The target is a plasmid stabilization system family protein from the Rhizobium/Agrobacterium group.

Target sequence: MTRPLIIHPDAAGELNDLYDYIAERSGSDRAWSYVSAVKSFLADLCAYPERGSLRSGAVDGLRIIGFRRRLSIAFVAREGDVLVLGFFYAGRNIDAALLDQRANPTEGP

Starting antibody Fv, with heavy (H:) and light (L:) chains each numbered sequentially and target residues left unprefixed: VH: QVQLVESGGNVVQPGRSLRLSCTASGFSFFNKFIHWVRQAPDKGLEWVAIINDFINVKFYADSVKGRFTISRDNSKDTLYLQMNSLRAEDTAVYYCAKQLSKPGPYHYMDVWGQGTTVTVSS VL: DIQMTQSPSTLSASVGDRVTITCRASQSVSSNLAWYQQKPGKAPKLLIYKASTLQSGVPSRFSGSGSGTEFTLTISGLQPDDFATYYCQQGNFPPTFGQGTKVEIK

This is the structural model for those sequences.
């Protein structure tokens, strides 16, 4: 039984940006192929979510896993799902504060 | 040339269902974030739902979660909002809106339809 | 969810006036803030995004400023076309709107 994949909308924006980046530089066929491979990888990740490097810090259960050397994917495996918190391409620094904000959204007063 | 057009608004009784449509012209919904936003009579704007079907993103406001479903028909560049178990507080003008295509985590809407009116009353 | 509070609720002004509308967030949104204009019976129109960036086609008399929790929209030299309702919106997920500020002719 595979947990459902959930991509935080801000993380989804990062994946959308990556598509546009690759499409502009290498064409839409390559962008489509790359992002489709990321989607397939994320589906496989939901079947075996105990992969990647577990990181200690503000986000409990935060894991980082690499995809094809250039992409780091930040996620947590929760009781009912796998939540993707961020995509960091081409060696961009992993922003722990950003990931904490996405993992723990604040309720208004 | 870039347009969104909503349709399907009607007057219905509480507990009934209604399906709204949003059709794009001048651009494709492919890998775009599209929102539904509603506005009750003489009230402000309320975000309802977001979709990007290419990257499998669908989210709903708590006020409609479990009752509303957003979906897409890629072949027609048409979005749907299926609204079940309608309540009086769902009465509003419903807009579909395209998110501004700029890098970053910014959920702003740069293209809006003219809206379609849903009235839920006995 | 992040609450957005606008002030004033209603503002009366004359053509040529400088008007300022304030928007406050219940927590920091950095610069992730947009302003919209809406006329009766019409859809909202995006004016400003990222707190201070003017959307294409919007007159330069509109400007935005602020960061964190407090933001302003300024209209310098109010024109007849500017009498409308203005909304702020924070752009983090989920997006939320202020309650609106109606700008009326005095």
């Amino acid at each position: 039984m595979t947990r459902p994949l959930i991509i935080h909308p801000d993380a989804a924006g990062e994946l959308n940006d990556l598509y546009d980046y690759i499409a502009e530089r290498s064409g839409s066929d390559r962008a489509w192929s790359y992002v489709s491979a990321v989607k397939s990888f994320l589906a496989d990740l939901c079947a075996y979510p105990e992969r990647g490097s577990l990181r200690s810090g503000a986000v409990d259960g935060l894991r980082i896993i690499g995809f094809r050397r250039r992409l780091s994917i930040a996620f947590v495996a929760r009781e009912g799902d796998v939540l993707v918190l961020g995509f960091f391409y081409a060696g961009r620094n992993i922003d722990a504060a950003l990931l904490d904000q996405r993992a723990n959204p604040t309720e208004g007063p | 040339q870039v347009q969104l057009v909503e349709s399907g608004g009607n007057v219905v009784q509480p507990g009934r269902s209604l399906r709204l449509s949003c059709t794009a012209s001048g651009f494709s919904f492919f890998n775009k974030f599209i929102h539904w936003v509603r506005q009750a009579p003489d009230k402000g704007l309320e975000w309802v739902a977001i979709i990007n079907d290419f990257i499998n993103v669908k989210f709903y406001a708590d006020s409609v979660k479990g009752r509303f479903t957003i979906s897409r028909d890629n072949s027609k560049d048409t979005l749907y909002l299926q609204m079940n178990s309608l309540r009086a507080e769902d009465t509003a003008v419903y807009y579909c809106a395209k998110q501004l295509s700029k890098p970053g985590p910014y959920h702003y809407m740069d293209v809006w339809g003219q809206g379609t009116t849903v009235t839920v009353s006995s | 969810d992040i609450q957005m509070t606008q002030s004033p609720s209603t503002l009366s002004a004359s053509v040529g006036d400088r008007v300022t509308i304030t928007c406050r967030a219940s927590q920091s949104v950095s610069s992730n803030l947009a302003w919209y204009q809406q006329k009766p019976g019409k859809a909202p129109k995006l004016l400003i995004y990222k707190a201070s960036t003017l959307q294409s086609g919007v007159p330069s008399r509109f400007s935005g400023s602020g960061s964190g929790t407090e933001f302003t929209l300024t209209i310098s030299g109010l024109q007849p076309d500017d009498f409308a309702t203005y909304y702020c919106q924070q752009g983090n997920f989920p997006p939320t709107f202020g309650q609106g500020t109606k700008v009326e002719i005095k």

All structures and binding effects described here are inferred by computation, not observed in experiments.

Round 1 puts isoleucine in place of H:Val57 and arginine in place of H:Pro103, and predicted binding is greatly reduced. In the starting design, the template for now, the valine of CDR-H2 rests against Ile7 and Ala12, while the proline of CDR-H3 only grazes Asp17. The variant cannot be placed reliably on the target, so crowding at one site and a loosened loop at the other remain conjectures.

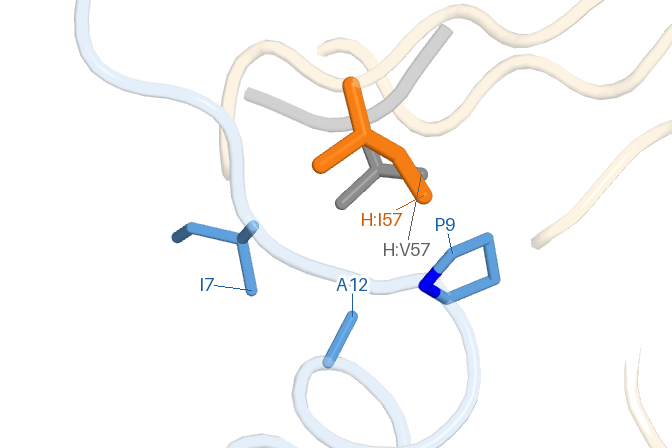
Isoleucine in place of H:Val57 near Ile7, Pro9 and Ala12, with the old side chain gray, the new one orange and target residues blue. Here and below, any dashes link polar atoms that lie close in one sampled model; only those that persist from model to model count as bonds in the text.

Round 2 tries methionine in place of H:His107 and leucine in place of L:Phe93. The calculation strongly disfavors the pair. Both original rings lie against Pro9, and the histidine also hydrogen-bonds to Asp10. No dependable complex emerges, perhaps because proline packs well against flat rings and two are removed at once.

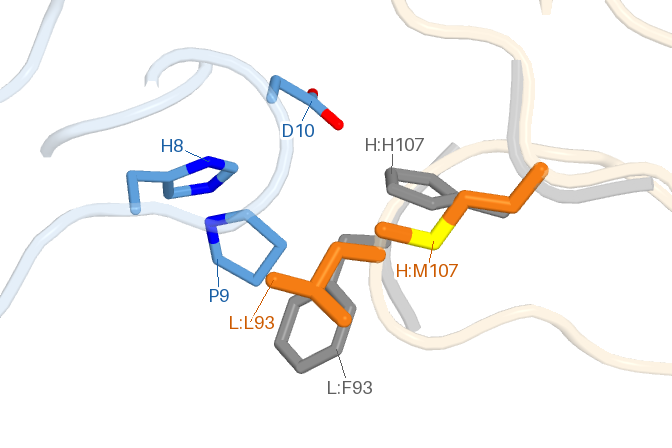
Leucine in place of L:Phe93 and methionine in place of H:His107, overlaid on the template's pose by His8, Pro9 and Asp10.

In round 3, tyrosine in place of H:Gly104 and arginine in place of L:Phe93 bring a large predicted loss. The glycine's backbone hydrogen-bonds to Asp17, an approach that a side chain might obstruct, and arginine puts a charge where a nonpolar ring met Pro9. The variant's position is too uncertain to test either idea.

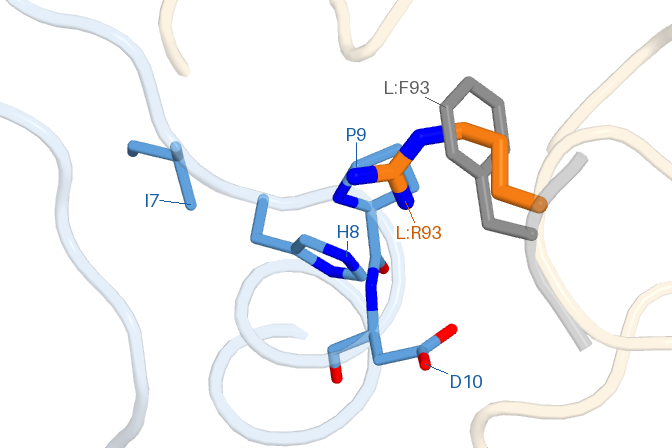
Arginine in place of L:Phe93, overlaid on the template's pose by Ile7, His8, Pro9 and Asp10.

With tyrosine in place of H:Asn31 and serine in place of H:Val57, round 4 weakens the modelled interaction. In CDR-H1, tyrosine keeps the backbone hydrogen bond to Asn16, trades the side-chain bond for one to Asp20, and packs against Asn16, Tyr19 and Asp20. Serine bonds to the backbone of Ile7 but gives up valine's nonpolar contacts, and H:Phe33 shifts from Asn16 toward Pro9. The new contacts apparently do not repay what is lost.

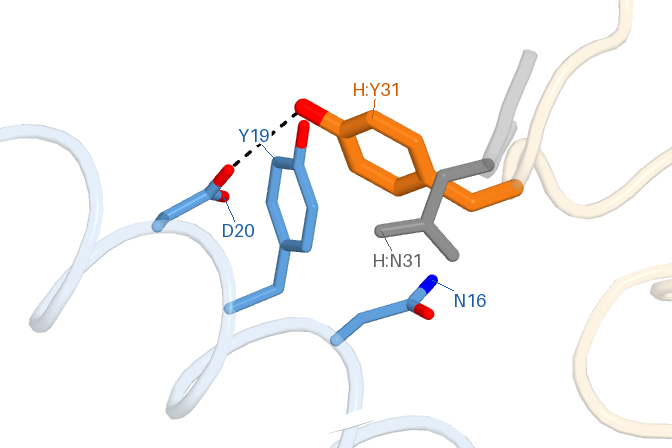
Tyrosine in place of H:Asn31, with Asn16, Tyr19 and Asp20.

Round 5 combines tyrosine in place of H:Phe33 with aspartate in place of H:Pro105, which is expected to hurt badly. The phenylalanine covers Ala12, Gly13 and Asn16, a helix face that may have no room for an added hydroxyl. The proline rests on Asp10, which could repel an aspartate. The model settles on no trustworthy arrangement.

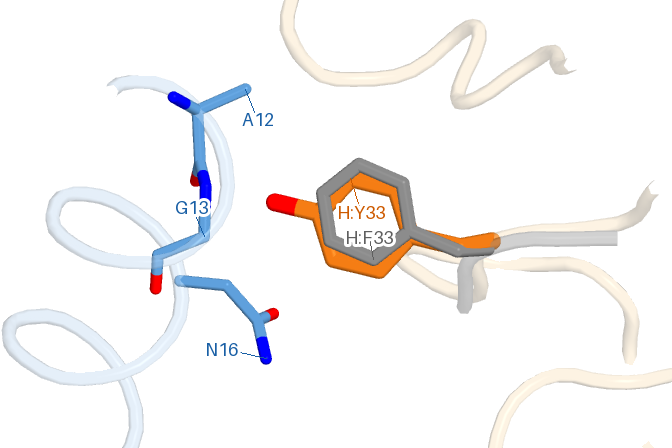
Tyrosine in place of H:Phe33, with Ala12, Gly13 and Asn16.

Round 6 makes a single substitution, aspartate in place of H:Asn56, and predicted binding is improved. The asparagine in CDR-H2 only brushes Lys39, whereas aspartate, of nearly the same shape but negatively charged, forms a salt bridge with it. The neighboring H:Ile55 also gains contact with Asn16. Charge pairing is the likely source of the gain, and this variant becomes the template.

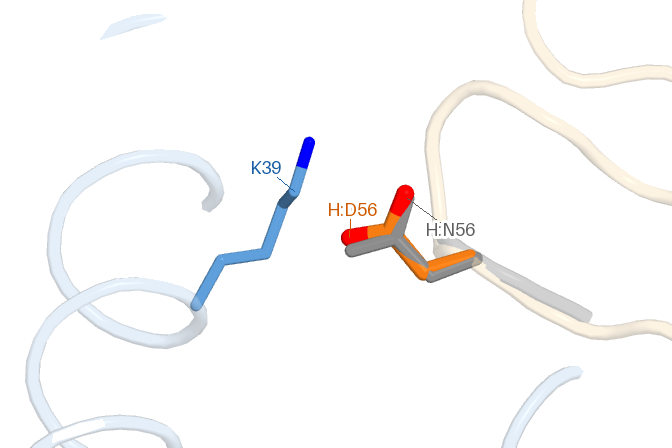
Aspartate in place of H:Asn56, with Lys39.

Glutamate in place of H:Phe54, alone in round 7, makes the modelled interaction much weaker. The phenylalanine lies against Tyr19, Trp32 and Val35 while its backbone hydrogen-bonds to Lys39. No reliable binding mode is found with glutamate. Despite the nearby lysine, this side chain faces a hydrophobic patch, where burying a carboxylate is probably costly.

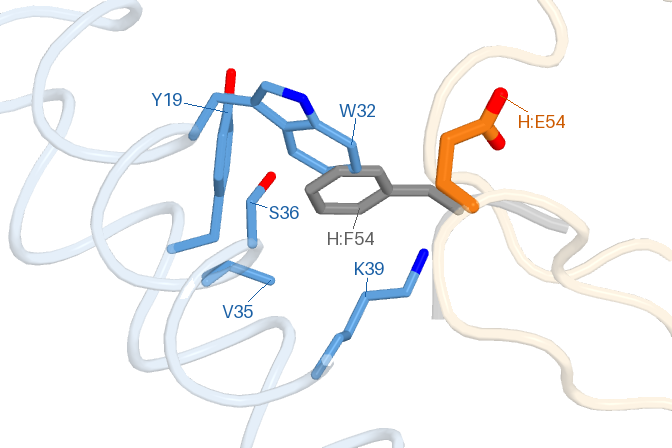
Glutamate in place of H:Phe54, with Tyr19, Trp32, Val35 and Lys39.

Round 8 introduces glutamine in place of H:Asn31 and isoleucine in place of L:Phe93, for a predicted loss. Glutamine still bonds to Asn16 and reaches Tyr19 and Asp20, and isoleucine touches His8 and Pro9 as the phenylalanine does in the template. However, H:Phe33 and H:Ile55 lose Asn16 and H:Phe59 loses Ile7, while contacts gather around Pro9. As in round 4, a larger residue at H:31 accompanies a shift that may spoil the fit.

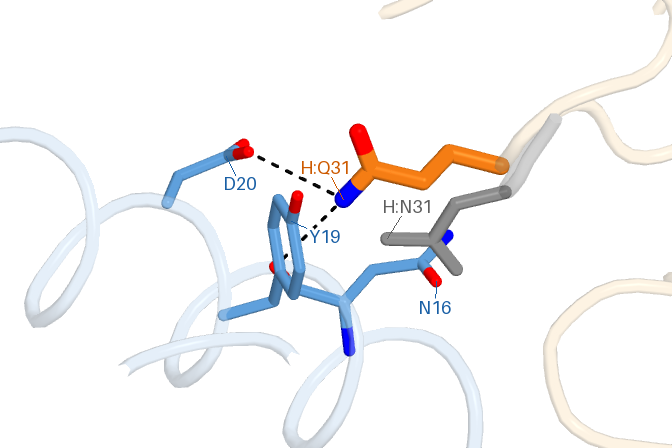
Glutamine in place of H:Asn31, with Asn16, Tyr19 and Asp20.

Round 9, with threonine in place of H:Phe33 and valine in place of L:Phe93, is heavily disfavored by the calculation. Small branched side chains presumably cannot cover what the rings did, Ala12, Gly13 and Asn16 for the first and His8 and Pro9 for the second. The modelled complex is too doubtful to show new contacts.

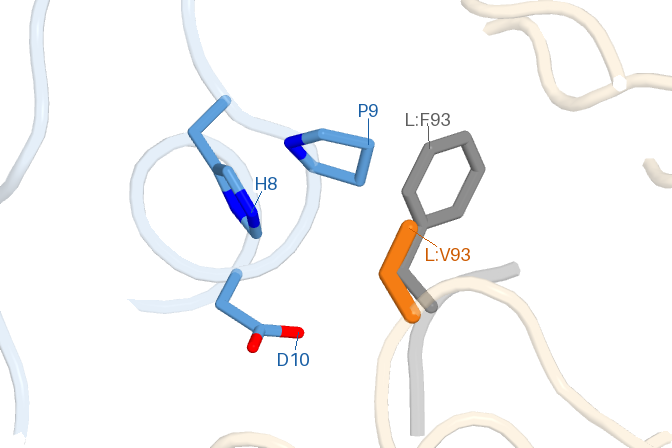
Valine in place of L:Phe93, with His8, Pro9 and Asp10.

Round 10 pairs tyrosine in place of H:Phe33 with alanine in place of H:Gly104. Predicted binding falls sharply. The template's contacts here, with the helix at Ala12 to Asn16 and with Asp17, may be too close to admit even a hydroxyl or a methyl group. The variant has no well-defined placement, and neither substitution can be singled out.

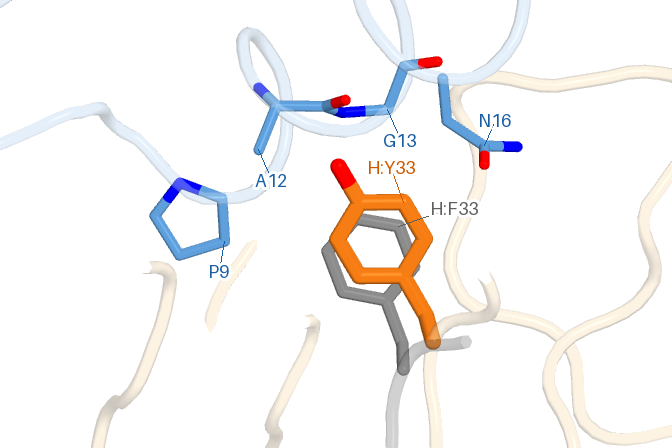
Tyrosine in place of H:Phe33, with Pro9, Ala12, Gly13 and Asn16.

In round 11, leucine in place of H:Phe54 and asparagine in place of H:Asp56 give a large predicted loss. Leucine keeps the ring's partners and adds Asn16, but asparagine loses the salt bridge and has no lasting hold on the target. Undoing round 6 plausibly accounts for part of the drop. The contacts do not show whether leucine adds to it.

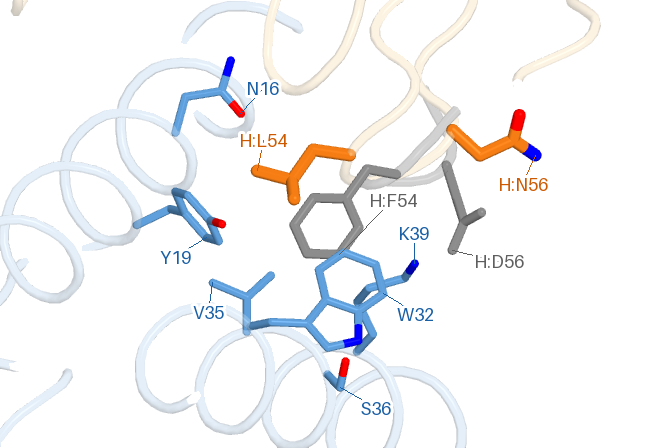
Leucine in place of H:Phe54 and asparagine in place of H:Asp56, with Asn16, Tyr19, Trp32, Val35 and Lys39.

Serine in place of H:Asn52 and leucine in place of L:Phe93, in round 12, are expected to hurt severely. The asparagine only skims Asn16, though it could help shape CDR-H2, and the phenylalanine covers His8 and Pro9. As in round 2, a variant with leucine at L:93 finds no convincing fit, but again a second change clouds the cause.

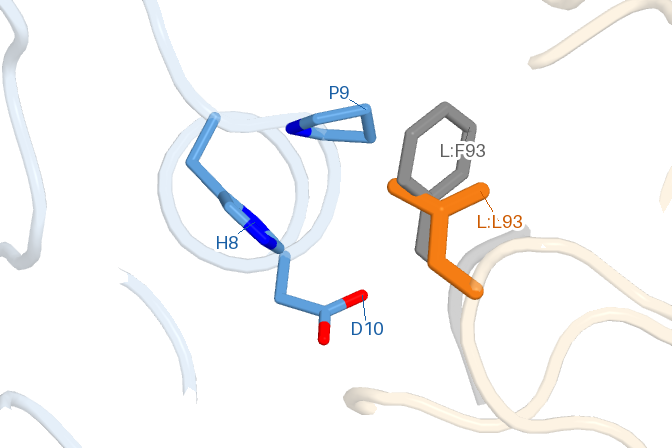
Leucine in place of L:Phe93, with His8, Pro9 and Asp10.

Round 13 has arginine in place of H:Phe33 and methionine in place of H:Phe59, and predicted binding is reduced. Arginine retains Gly13 and Asn16 but loses Ala12. Methionine retains Pro9 but leaves Ile6 and Ile7 on the target's strand. The Lys39 salt bridge and the packing of H:His107 on Pro9 also disappear, which seems to outweigh new hydrogen bonds from H:Asn31.

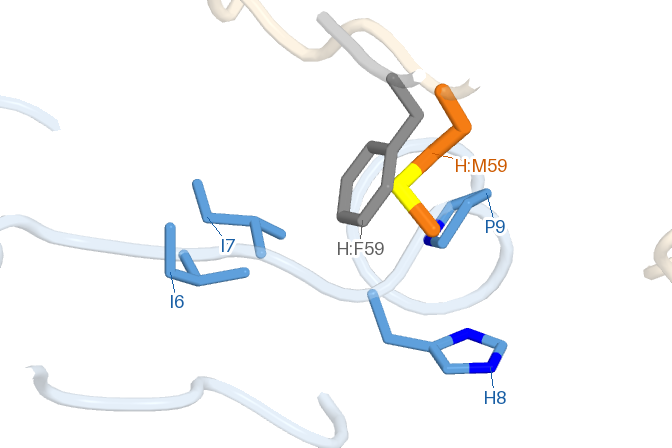
Methionine in place of H:Phe59, with Ile6, Ile7, His8 and Pro9.

With methionine in place of H:Phe54 and lysine in place of L:Gln27, round 14 strengthens the modelled interaction. Methionine keeps Tyr19, Trp32 and the backbone bond to Lys39, and exchanges Val35 for Asn16. H:Asn52 now bonds to Asn16, while the side chain of H:Asn31 turns from Asn16 to Tyr19 and Asp20. The lysine in CDR-L1, like the glutamine, scarcely meets Thr106. A flexible nonpolar side chain may let the neighbors settle better, though the two effects are not separated. Both substitutions enter the template.

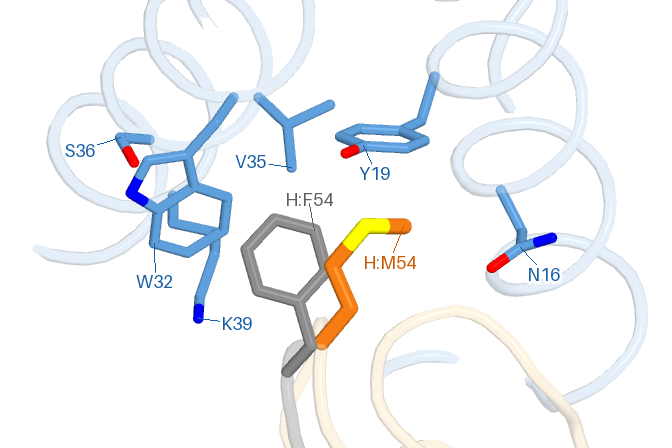
Methionine in place of H:Phe54, with Asn16, Tyr19, Trp32, Val35 and Lys39.

Round 15 brings leucine in place of H:Ile55 and arginine in place of L:Asn92, for a predicted gain. Leucine meets the same Ala12, Leu15 and Asn16 as isoleucine. In CDR-L3, the asparagine hardly reaches Gln101, whereas the longer arginine lies along it and forms a hydrogen bond. That is the visible difference, but leucine's altered branching may also contribute. The template takes on both.

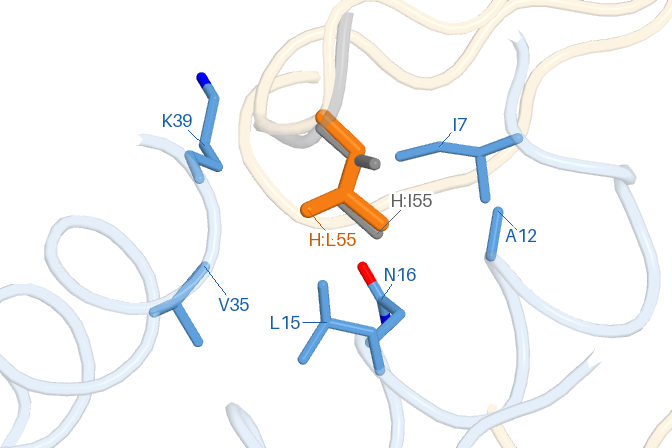
Leucine in place of H:Ile55, with Ala12, Leu15 and Asn16.

Round 16 tests lysine in place of H:Met54 and valine in place of L:Ser28, and the modelled interaction gets far weaker. Lysine keeps Trp32 and the backbone bond to Lys39 but loses Asn16 and Tyr19, and the bond to Asn16 passes from H:Asn52 back to H:Asn31. Neither residue at L:28 makes steady contact with the target. Together with round 7, this suggests that the patch suits neither charge.

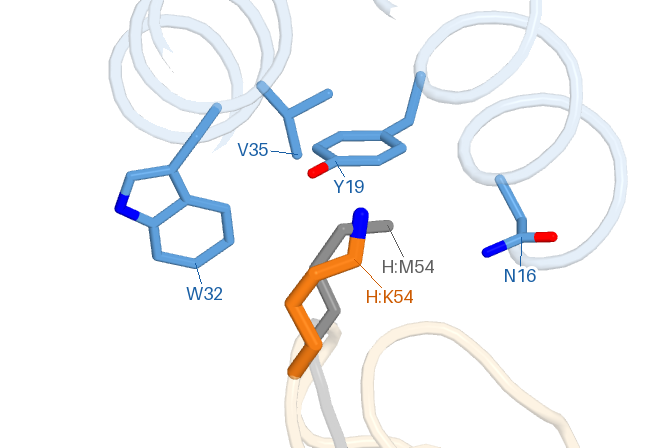
Lysine in place of H:Met54, with Asn16, Tyr19, Trp32 and Val35.

The best design is the template from round 15, which carries H:Met54, H:Leu55, H:Asp56, L:Lys27 and L:Arg92. Its modelled interface is confident, and its predicted binding is greatly improved over the start.

Final sequence: VH: QVQLVESGGNVVQPGRSLRLSCTASGFSFFNKFIHWVRQAPDKGLEWVAIINDMLDVKFYADSVKGRFTISRDNSKDTLYLQMNSLRAEDTAVYYCAKQLSKPGPYHYMDVWGQGTTVTVSS VL: DIQMTQSPSTLSASVGDRVTITCRASKSVSSNLAWYQQKPGKAPKLLIYKASTLQSGVPSRFSGSGSGTEFTLTISGLQPDDFATYYCQQGRFPPTFGQGTKVEIK

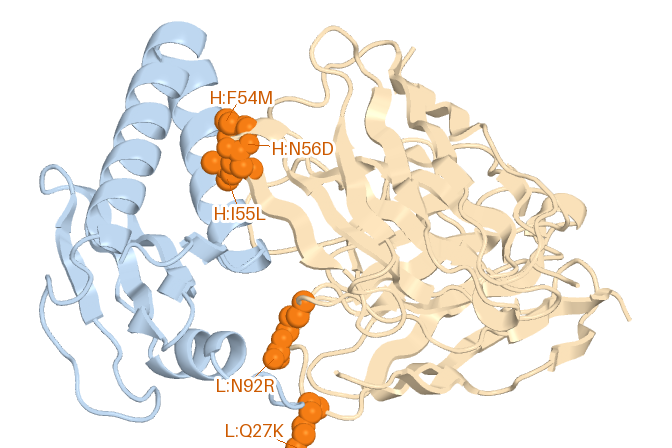
The final complex, with the target pale blue, the binder pale orange and the side chains that differ from the start as orange spheres.

For this target, the predictions favor a nonpolar core with matched polar partners around it. The Tyr19 and Trp32 patch takes H:Phe30 and an uncharged, hydrophobic residue at H:54, methionine in the best design. H:Phe33 and an aliphatic residue at H:55 cover the helix from Ala12 to Asn16, while H:Val57, H:Phe59, H:His107 and L:Phe93 cover the stretch from Ile6 to Asp10. The best-supported gain is an acid at H:56 facing Lys39. The favored design also has arginine at L:92 reaching Gln101, asparagines at H:31 and H:52 bonding to Asn16 and Asp20, and H:Gly104 approaching Asp17.

The calculations argue against a charge at H:54 and against giving up the acid at H:56. Replacing the rings at H:33, H:59, H:107 or L:93, or enlarging H:31 or H:104, is also disfavored, though always as part of a paired substitution, so these cautions are less certain.